The target was a DUF4145 domain-containing protein.

Target sequence: MHKRVKLDNGITVDIDKAPDICPICNQAQLPANIFAKLTGDVENNKTKLELAMECMNLNCARLYISRYSKTRSTYNHNFKFDQSIPETFNAPNISQEIINISESFEKIFIQASEAESRQLEQLAGIGYRKALEFLIKDYCISIKPEKEEDIKSNQLSRVINNYVTDENLKNCANRAVWLGNDETHYIRKWKNHDLKDLKILIQLTCAWIETSILTKKYMDEMDRI

Starting binder sequence: MTRRRRRRRRIIEAFMIMRQMNILMKLMKELPSSPPGERSKEVFEFLRELFDSLVKKFFKLFR

Computed backbone of the complex, before any changes:
């Protein structure tokens, strides 16, 4: 279904879909464009349509750009949605149990995921390695708060070996560190599969931590009865 | 109390191991069927060995 957009000069162009989702808050809404402009190199058929949009969600109220590219047809003014500026990003789901242990992990992991979505893979890898460090150290502090200064001051691999007692968690975390350290050295560029493998090892590490927390909770509740 | 408490602990641990195996299987489905490189092959083999370890732990609880 085509929608029509009127430019400031009165010309009407067709778009393939309305910009009805804010890329910042992700709320669906009736679109409200402030301004519509043709941009780019018209003489070389590189015309873009840019709509300046205002988000109608009062808790957001941000401005964003919806950009469209002209279709291959030279006989009409049909535009196909290209991207939002800023780009839409669907944040990864992180359980509340992990957030309660490490808010820093949540923030850094989301930032690394956003960098990855923008194809900034080297920065994403560094970010995931940083997130892993916060996750494990904050978990270890949550178990042994009296050792906080020792945990914070030591290298991550030493913290894993000294403070993580579950062998599967230890092995998973060590494998994640092994893979993540390649991003911090002067080494040839990672392949895309290494980044995905690192993410899976981090997600699995989160799952082991969650399981440890739930196990303790159920064991404590069993003892109370 | 010791015997009843040990049995309840084994049940909780078995449930948690099954939860871990399910999560691991879901994450392994996101990996390509044929690992594209040496490091991805090592990660895949590590995950498979981890799954086998969880299976052994599960049956050990009820031996």
């Amino acid at each position: 279904m085509h929608k029509r957009v009127k430019l400031d000069n009165g010309i009407t162009v067709d778009i393939d879909k309305a910009p009805d989702i804010c890329p910042i808050c992700n709320q669906a809404q009736l679109p409200a464009n402030i301004f519509a402009k043709l941009t780019g190199d018209v003489e070389n058929n590189k015309t873009k349509l840019e709509l300046a949009m205002e988000c109608m969600n009062l808790n957001c109220a941000r401005l964003y750009i919806s950009r469209y590219s002209k279709t291959r047809s030279t006989y009409n003014h049909n535009f196909k949605f290209d991207q939002s500026i800023p780009e839409t990003f669907n944040a990864p789901n992180i359980s509340q149990e992990i957030i309660n242990i490490s808010e820093s992990f949540e923030k850094i992991f989301i930032q690394a995921s956003e960098a990855e979505s923008r194809q900034l893979e080297q920065l994403a890898g560094i970010g995931y390695r940083k997130a892993l460090e916060f996750l494990i150290k904050d978990y270890c502090i949550s178990i042994k708060p009296e050792k906080e200064e020792d945990i914070k001051s030591n290298q991550l691999s030493r913290v894993i070996n000294n403070y993580v007692t579950d062998e599967n968690l230890k092995n998973c975390a060590n494998r994640a560190v092994w893979l993540g350290n390649d991003e911090t050295h002067y080494i040839r560029k990672w392949k895309n599969h290494d980044l995905k493998d690192l993410k899976i090892l981090i997600q699995l590490t989160c799952a082991w931590i969650e399981t440890s927390i739930l196990t303790k909770k159920y064991m404590d509740e069993m003892d109370r009865i | 109390m010791t015997r009843r408490r040990r049995r309840r602990r084994r049940i909780i641990e078995a449930f948690m191991i099954m939860r871990q195996m399910n999560i691991l299987m879901k994450l392994m489905k996101e990996l390509p069927s044929s690992p594209p490189g040496e490091r991805s092959k090592e990660v895949f083999e590590f995950l498979r060995e981890l799954f086998d370890s969880l299976v052994k732990k599960f049956f050990k609880l009820f031996r």

All structures and effects on binding described here are computed estimates, not experimental measurements.

## Variant 1

The binder edits were R to L at position 19, L to F at 27 and P to F at 36. R19 had bonded to target E210 and T211, L27 had touched Q203 and L204, and P36 had met H193. The modelled interface deteriorated sharply, and the edits were dropped. F27 added target I200, but F36 only grazed H193, and L19 lost the E210 salt bridge, one plausible cost.

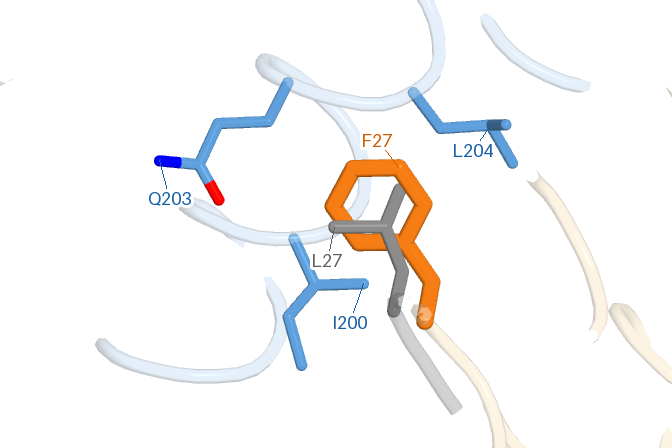
L to F at position 27, with the old side chain gray, the new one orange and target I200, Q203 and L204 blue. Throughout, dashed lines are the polar contacts of just the one model drawn; a bond that most other predictions lack is treated as absent in the text.

## Variant 2

The edit K to R at position 26 changed a first-helix residue with no stable target contact. It was predicted to be harmless but brought no gain and was not kept. Arginine found no lasting partner either, which probably explains the tolerance.

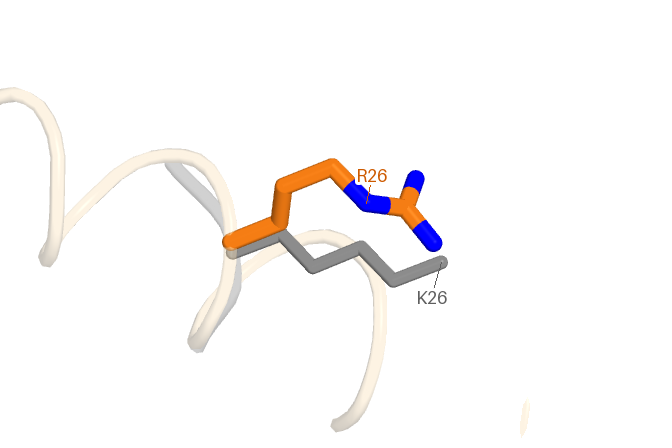
K to R at position 26, with no target residue near enough to draw.

## Variant 3

This variant combined I to T at position 12, I to P at 23 and S to L at 53. I12 had rested on target Y218 and M219, and I23 on A207, while S53 had brushed N168. Predicted to bind far more weakly, it was discarded. No reliable bound arrangement emerged, possibly because proline disrupted the binder's first helix.

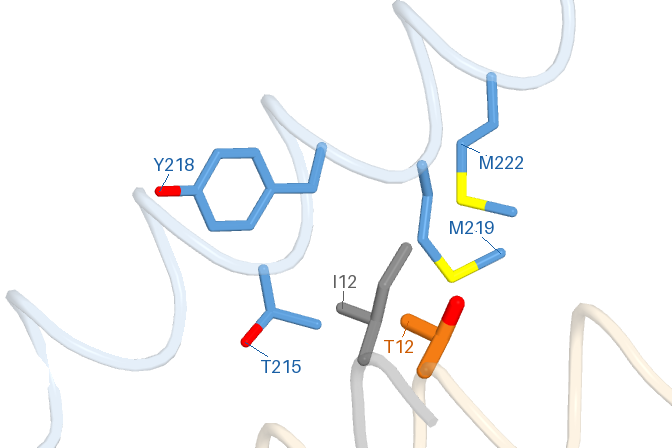
I to T at position 12, beside target T215, Y218, M219 and M222.

## Variant 4

The edits were R to V at position 5, L to F at 27 and K to W at 57. R5 had paired with target D223 and L27 had touched Q203 and L204, whereas K57 had no regular partner. The set was predicted to be very harmful and was rejected. V5 lost the salt bridge, W57 skimmed target N168, and F27 again reached I200. The ring may fit poorly there, although it was never tested alone.

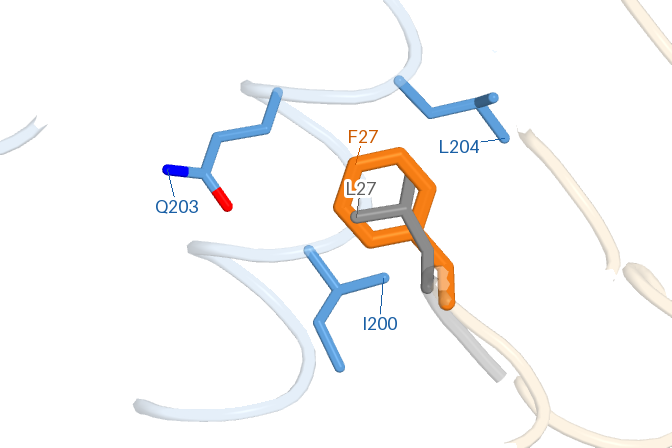
L to F at position 27, against target I200, Q203 and L204.

## Variant 5

In the second helix, L to Q at position 47 replaced a residue lightly touching target I200, L201 and L204. The modelled interface deteriorated, so leucine stayed. Q47 still grazed I200 and L204, but the binder's loop lost its packing against target H193 and its salt bridge to D182. A polar amide probably suited this hydrophobic patch poorly.

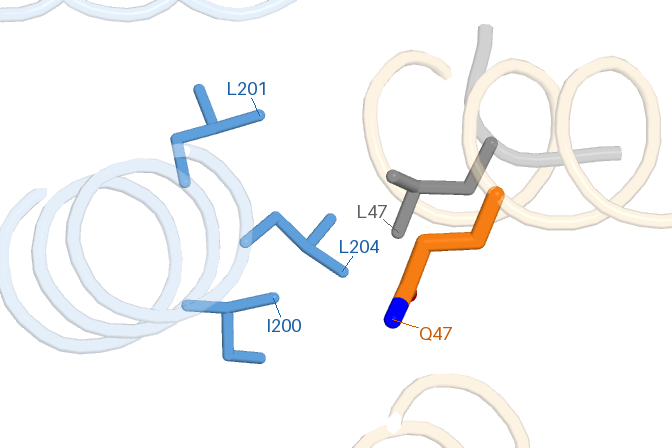
L to Q at position 47, near target I200, L201 and L204.

## Variant 6

The first helix received R to P at position 9, M to K at 16 and R to K at 19. R9 had touched target M219 and M222, M16 had lain against T211, L214, T215 and Y218, and R19 had bonded to E210 and T211. The variant was predicted to bind much more weakly and was set aside. K16 paired with target D166 but kept only T215 of the earlier partners, K19 lost E210, and P9 scarcely reached M219. Lost packing and a helix strained by proline could both have contributed.

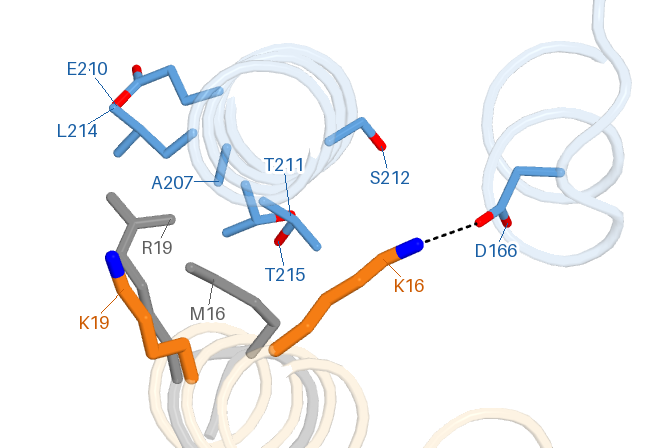
M to K at position 16 and R to K at 19, with target residues including D166, E210, T211 and T215.

## Variant 7

The single edit R to K at position 5 altered the salt-bridge partner of target D223. Predicted binding was essentially unchanged, and the starting design remained the best design so far. K5 made only marginal contact with D223, suggesting that this bridge mattered little.

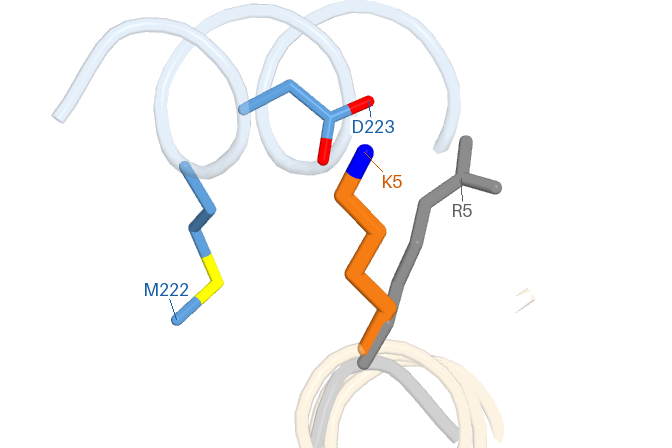
R to K at position 5, beside target M222 and D223.

## Variant 8

In the binder's loop, R to W at position 39 replaced a residue that lay against target W178 and paired with D182. The modelled interface improved, and the edit was carried forward. W39 contacted target W178 and L179 and made a backbone hydrogen bond to D197, while binder E38 and S40 gained backbone hydrogen bonds to D194 and D197, respectively. An aromatic ring probably suited this nonpolar surface and helped seat the loop.

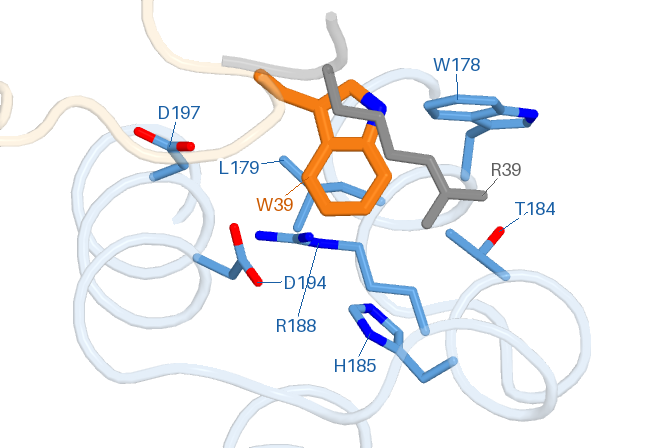
R to W at position 39, with target residues including W178, L179, D194 and D197.

## Variant 9

The edits were Q to R at position 20, K to R at 26 and L to E at 54. Q20 had touched target W208 and hydrogen-bonded to T211, while the other two had no persistent contacts. Predicted to bind more tightly, this became the best design so far. R20 preserved glutamine's contacts, R26 brushed target Q203, and binder E54 and L24 both gained contact with W208. Fuller coverage of that tryptophan may explain the gain, though no single edit can be credited.

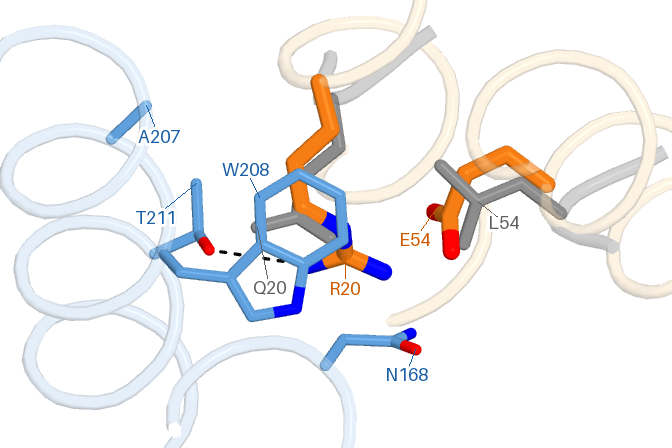
Q to R at position 20 and L to E at 54, near target N168, A207, W208 and T211.

## Variant 10

The second helix received E to S at position 42, L to F at 47 and E to R at 54. E42 had paired with target R175, L47 had touched L204, and E54 had met W208. Together the edits were predicted to be severely harmful, and none was retained. The binder could not be placed with confidence, leaving the cause uncertain, although serine could not have kept the salt bridge.

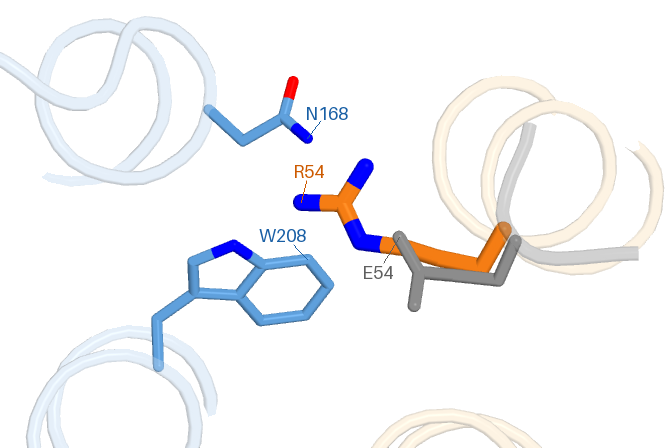
E to R at position 54, overlaid on the earlier design's pose near target N168 and W208.

## Variant 11

This variant carried R to Y at position 20, P to E at 36 and K to E at 57. R20 had engaged target W208 and T211, while P36 and K57 had just reached H193 and N168, respectively. It was predicted to bind far more weakly and was dropped. Without a dependable model of the complex, contacts could not explain why.

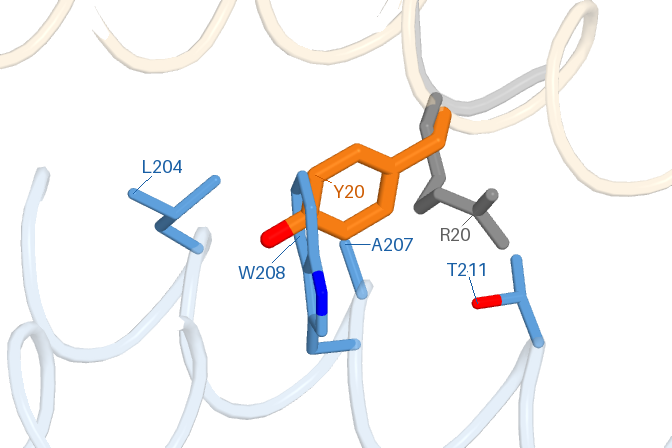
R to Y at position 20, superimposed on the earlier design's pose beside target L204, A207, W208 and T211.

## Variant 12

The edit W to Y at position 39 replaced the loop residue contacting target W178, L179, D194 and D197. The modelled interface neither improved nor deteriorated appreciably, so tryptophan stayed. Y39 still lay against W178 and L179, suggesting that a smaller ring sufficed.

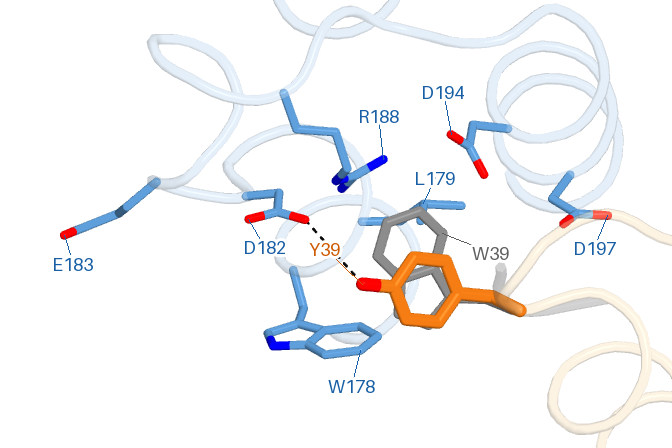
W to Y at position 39, with target residues including W178, L179 and D197.

## Variant 13

The edits were E to L at position 13, L to V at 31 and W to F at 39. E13 had lacked a stable partner, L31 had touched target I200, and W39 had contacted W178, L179, D194 and D197. The combination was predicted to be helpful, and all three were carried forward. L13 reached target M219, V31 kept I200, and F39 kept W178 and L179. The added hydrophobic contact at M219 offered a plausible reason, but its effect was not isolated.

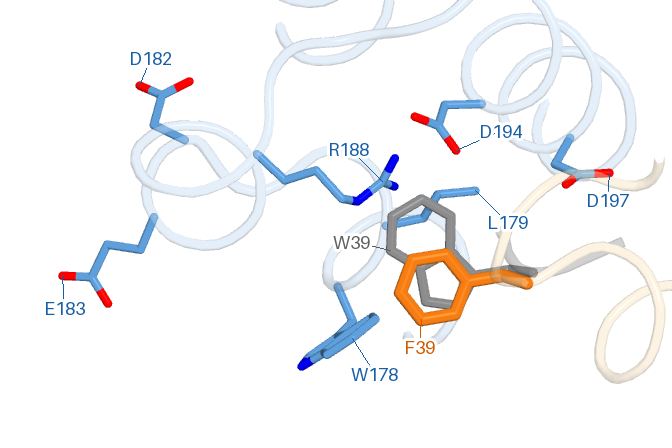
W to F at position 39, with target residues including W178, L179 and D194.

## Variant 14

This variant combined L to N at position 27, P to E at 32 and E to L at 42. L27 had covered target I200, Q203 and L204, P32 had met H193, K196 and D197, and E42 had paired with R175. The modelled interface deteriorated greatly, and the edits were discarded. N27 retained only I200, while E32 and L42 had no lasting contacts. Losing both nonpolar packing and a salt bridge was the likely cause.

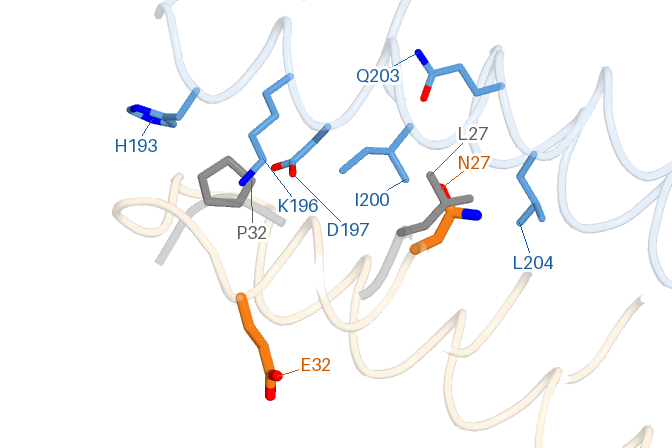
L to N at position 27 and P to E at 32, with target H193, K196, D197, I200, Q203 and L204.

## Variant 15

The edits were L to R at position 24, L to Q at 27 and G to L at 37. L24 had touched target L204 and W208, L27 had covered I200, Q203 and L204, and G37 had skimmed H193 and D197. The variant was predicted to bind much more weakly and was rejected. Its placement was unreliable, but polar side chains would plausibly suit the leucines' largely hydrophobic site poorly.

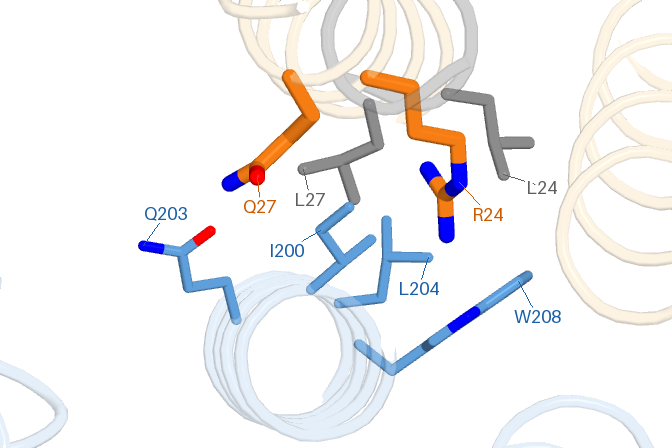
L to R at position 24 and L to Q at 27, near target I200, Q203, L204 and W208.

## Variant 16

The binder received P to D at position 35, G to S at 37 and V to L at 43. P35 had contacted target H193, G37 had grazed H193 and D197, and V43 had touched D197 and L201. The edits were predicted to be neutral overall and were not adopted. D35 kept a backbone hydrogen bond to H193, S37 remained peripheral, and L43 added I200. Losses elsewhere, including the salt bridge from binder E38 to target R188, may have offset the added packing.

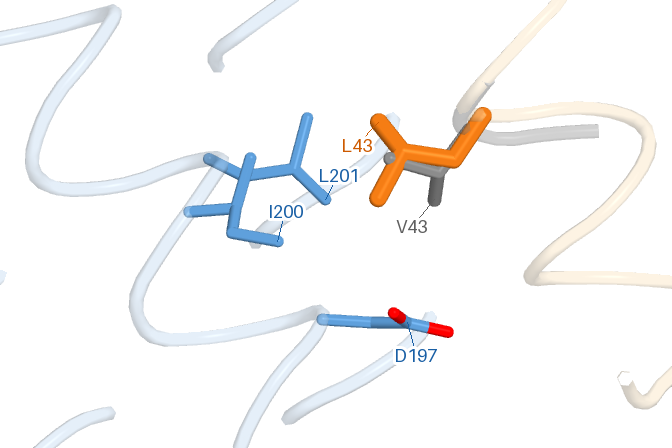
V to L at position 43, against target D197, I200 and L201.

## Variant 17

The first-helix edits were I to F at position 12, R to N at 19 and I to M at 23. I12 had rested on target T215, Y218 and M219, R19 on E210 and T211, and I23 on A207. The modelled interface deteriorated, leaving the best design so far in place. Although M23 added target L204 and W208, F12 lost M219 and N19 held neither of arginine's partners. Those losses probably outweighed the gains.

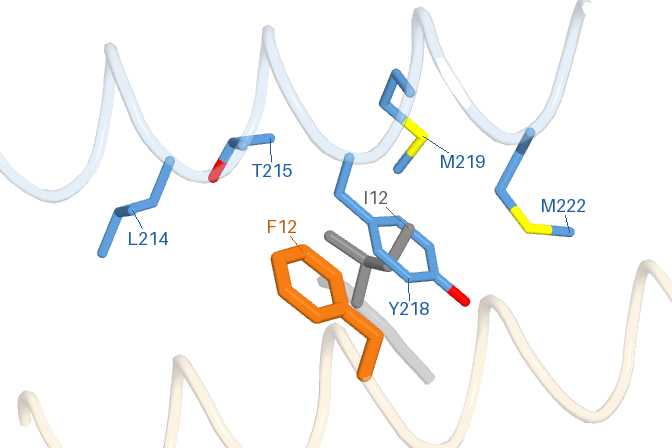
I to F at position 12, beside target L214, T215, Y218, M219 and M222.

## Variant 18

This variant carried R to D at position 5, R to G at 19 and E to D at 54. R5 had engaged target M222 and D223, R19 had met E210 and T211, and E54 had touched W208. The set was predicted to be very harmful and was not kept. D5 only brushed M222, and G19 and D54 had no stable partners. Both arginine salt bridges were gone, and glycine may also have loosened the first helix.

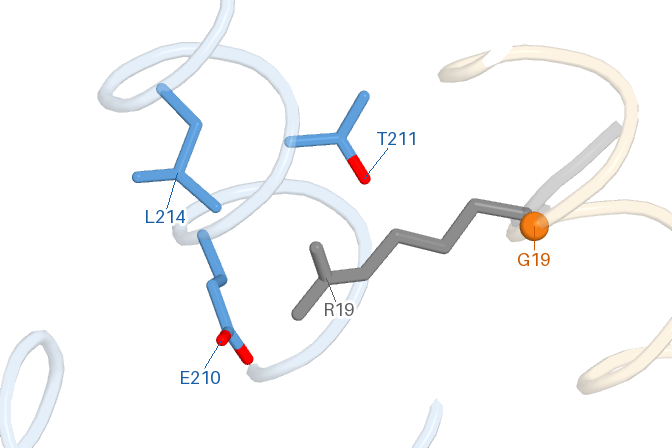
R to G at position 19, near target E210, T211 and L214.

## The best design and what the predictions favor

Variant 13 was the best overall and was predicted to bind far more tightly than the starting design. It carried E to L at position 13, Q to R at 20, K to R at 26, L to V at 31, R to F at 39 and L to E at 54.

Final binder sequence: MTRRRRRRRRIILAFMIMRRMNILMRLMKEVPSSPPGEFSKEVFEFLRELFDSEVKKFFKLFR

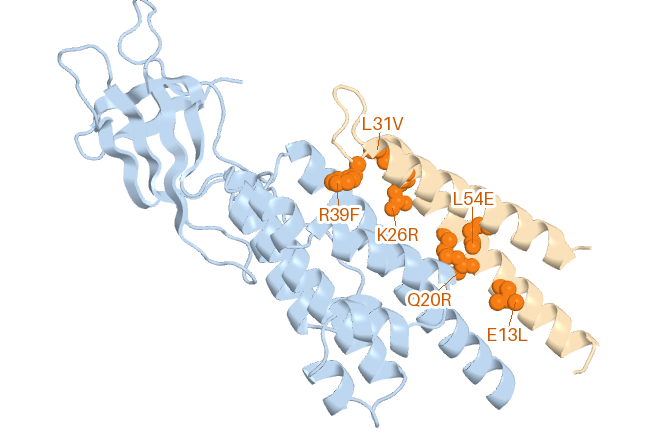
The whole final complex, with the target pale blue, the binder pale orange and side chains that differ from the start as orange spheres.

The predictions favored a largely nonpolar face on the binder's first helix. Binder I12, L13 and M16 covered the target around L214, Y218 and M219, while I23, L24 and L27 covered I200, L204, A207 and W208. Alongside them, binder R19 paired with target E210, and binder R20 and E54 lay against target W208. The second helix supplied hydrophobic V43, F46, L47 and L50 around target L201 and L204, and acidic E42 opposite R175.

The clearest preferences came from single edits. Binder position 39 favored an aromatic ring over arginine against target W178 and L179, and position 47 favored leucine over glutamine. Positions 5 and 26 accepted either lysine or arginine.

Every variant that replaced binder R19, L27 or E42, or put proline into the first helix, was predicted to bind more weakly, though always with other edits present. With that caveat, the predictions favored keeping those three residues, and avoiding helix-breaking residues in the first helix and polar replacements for the leucines facing target I200 and L204.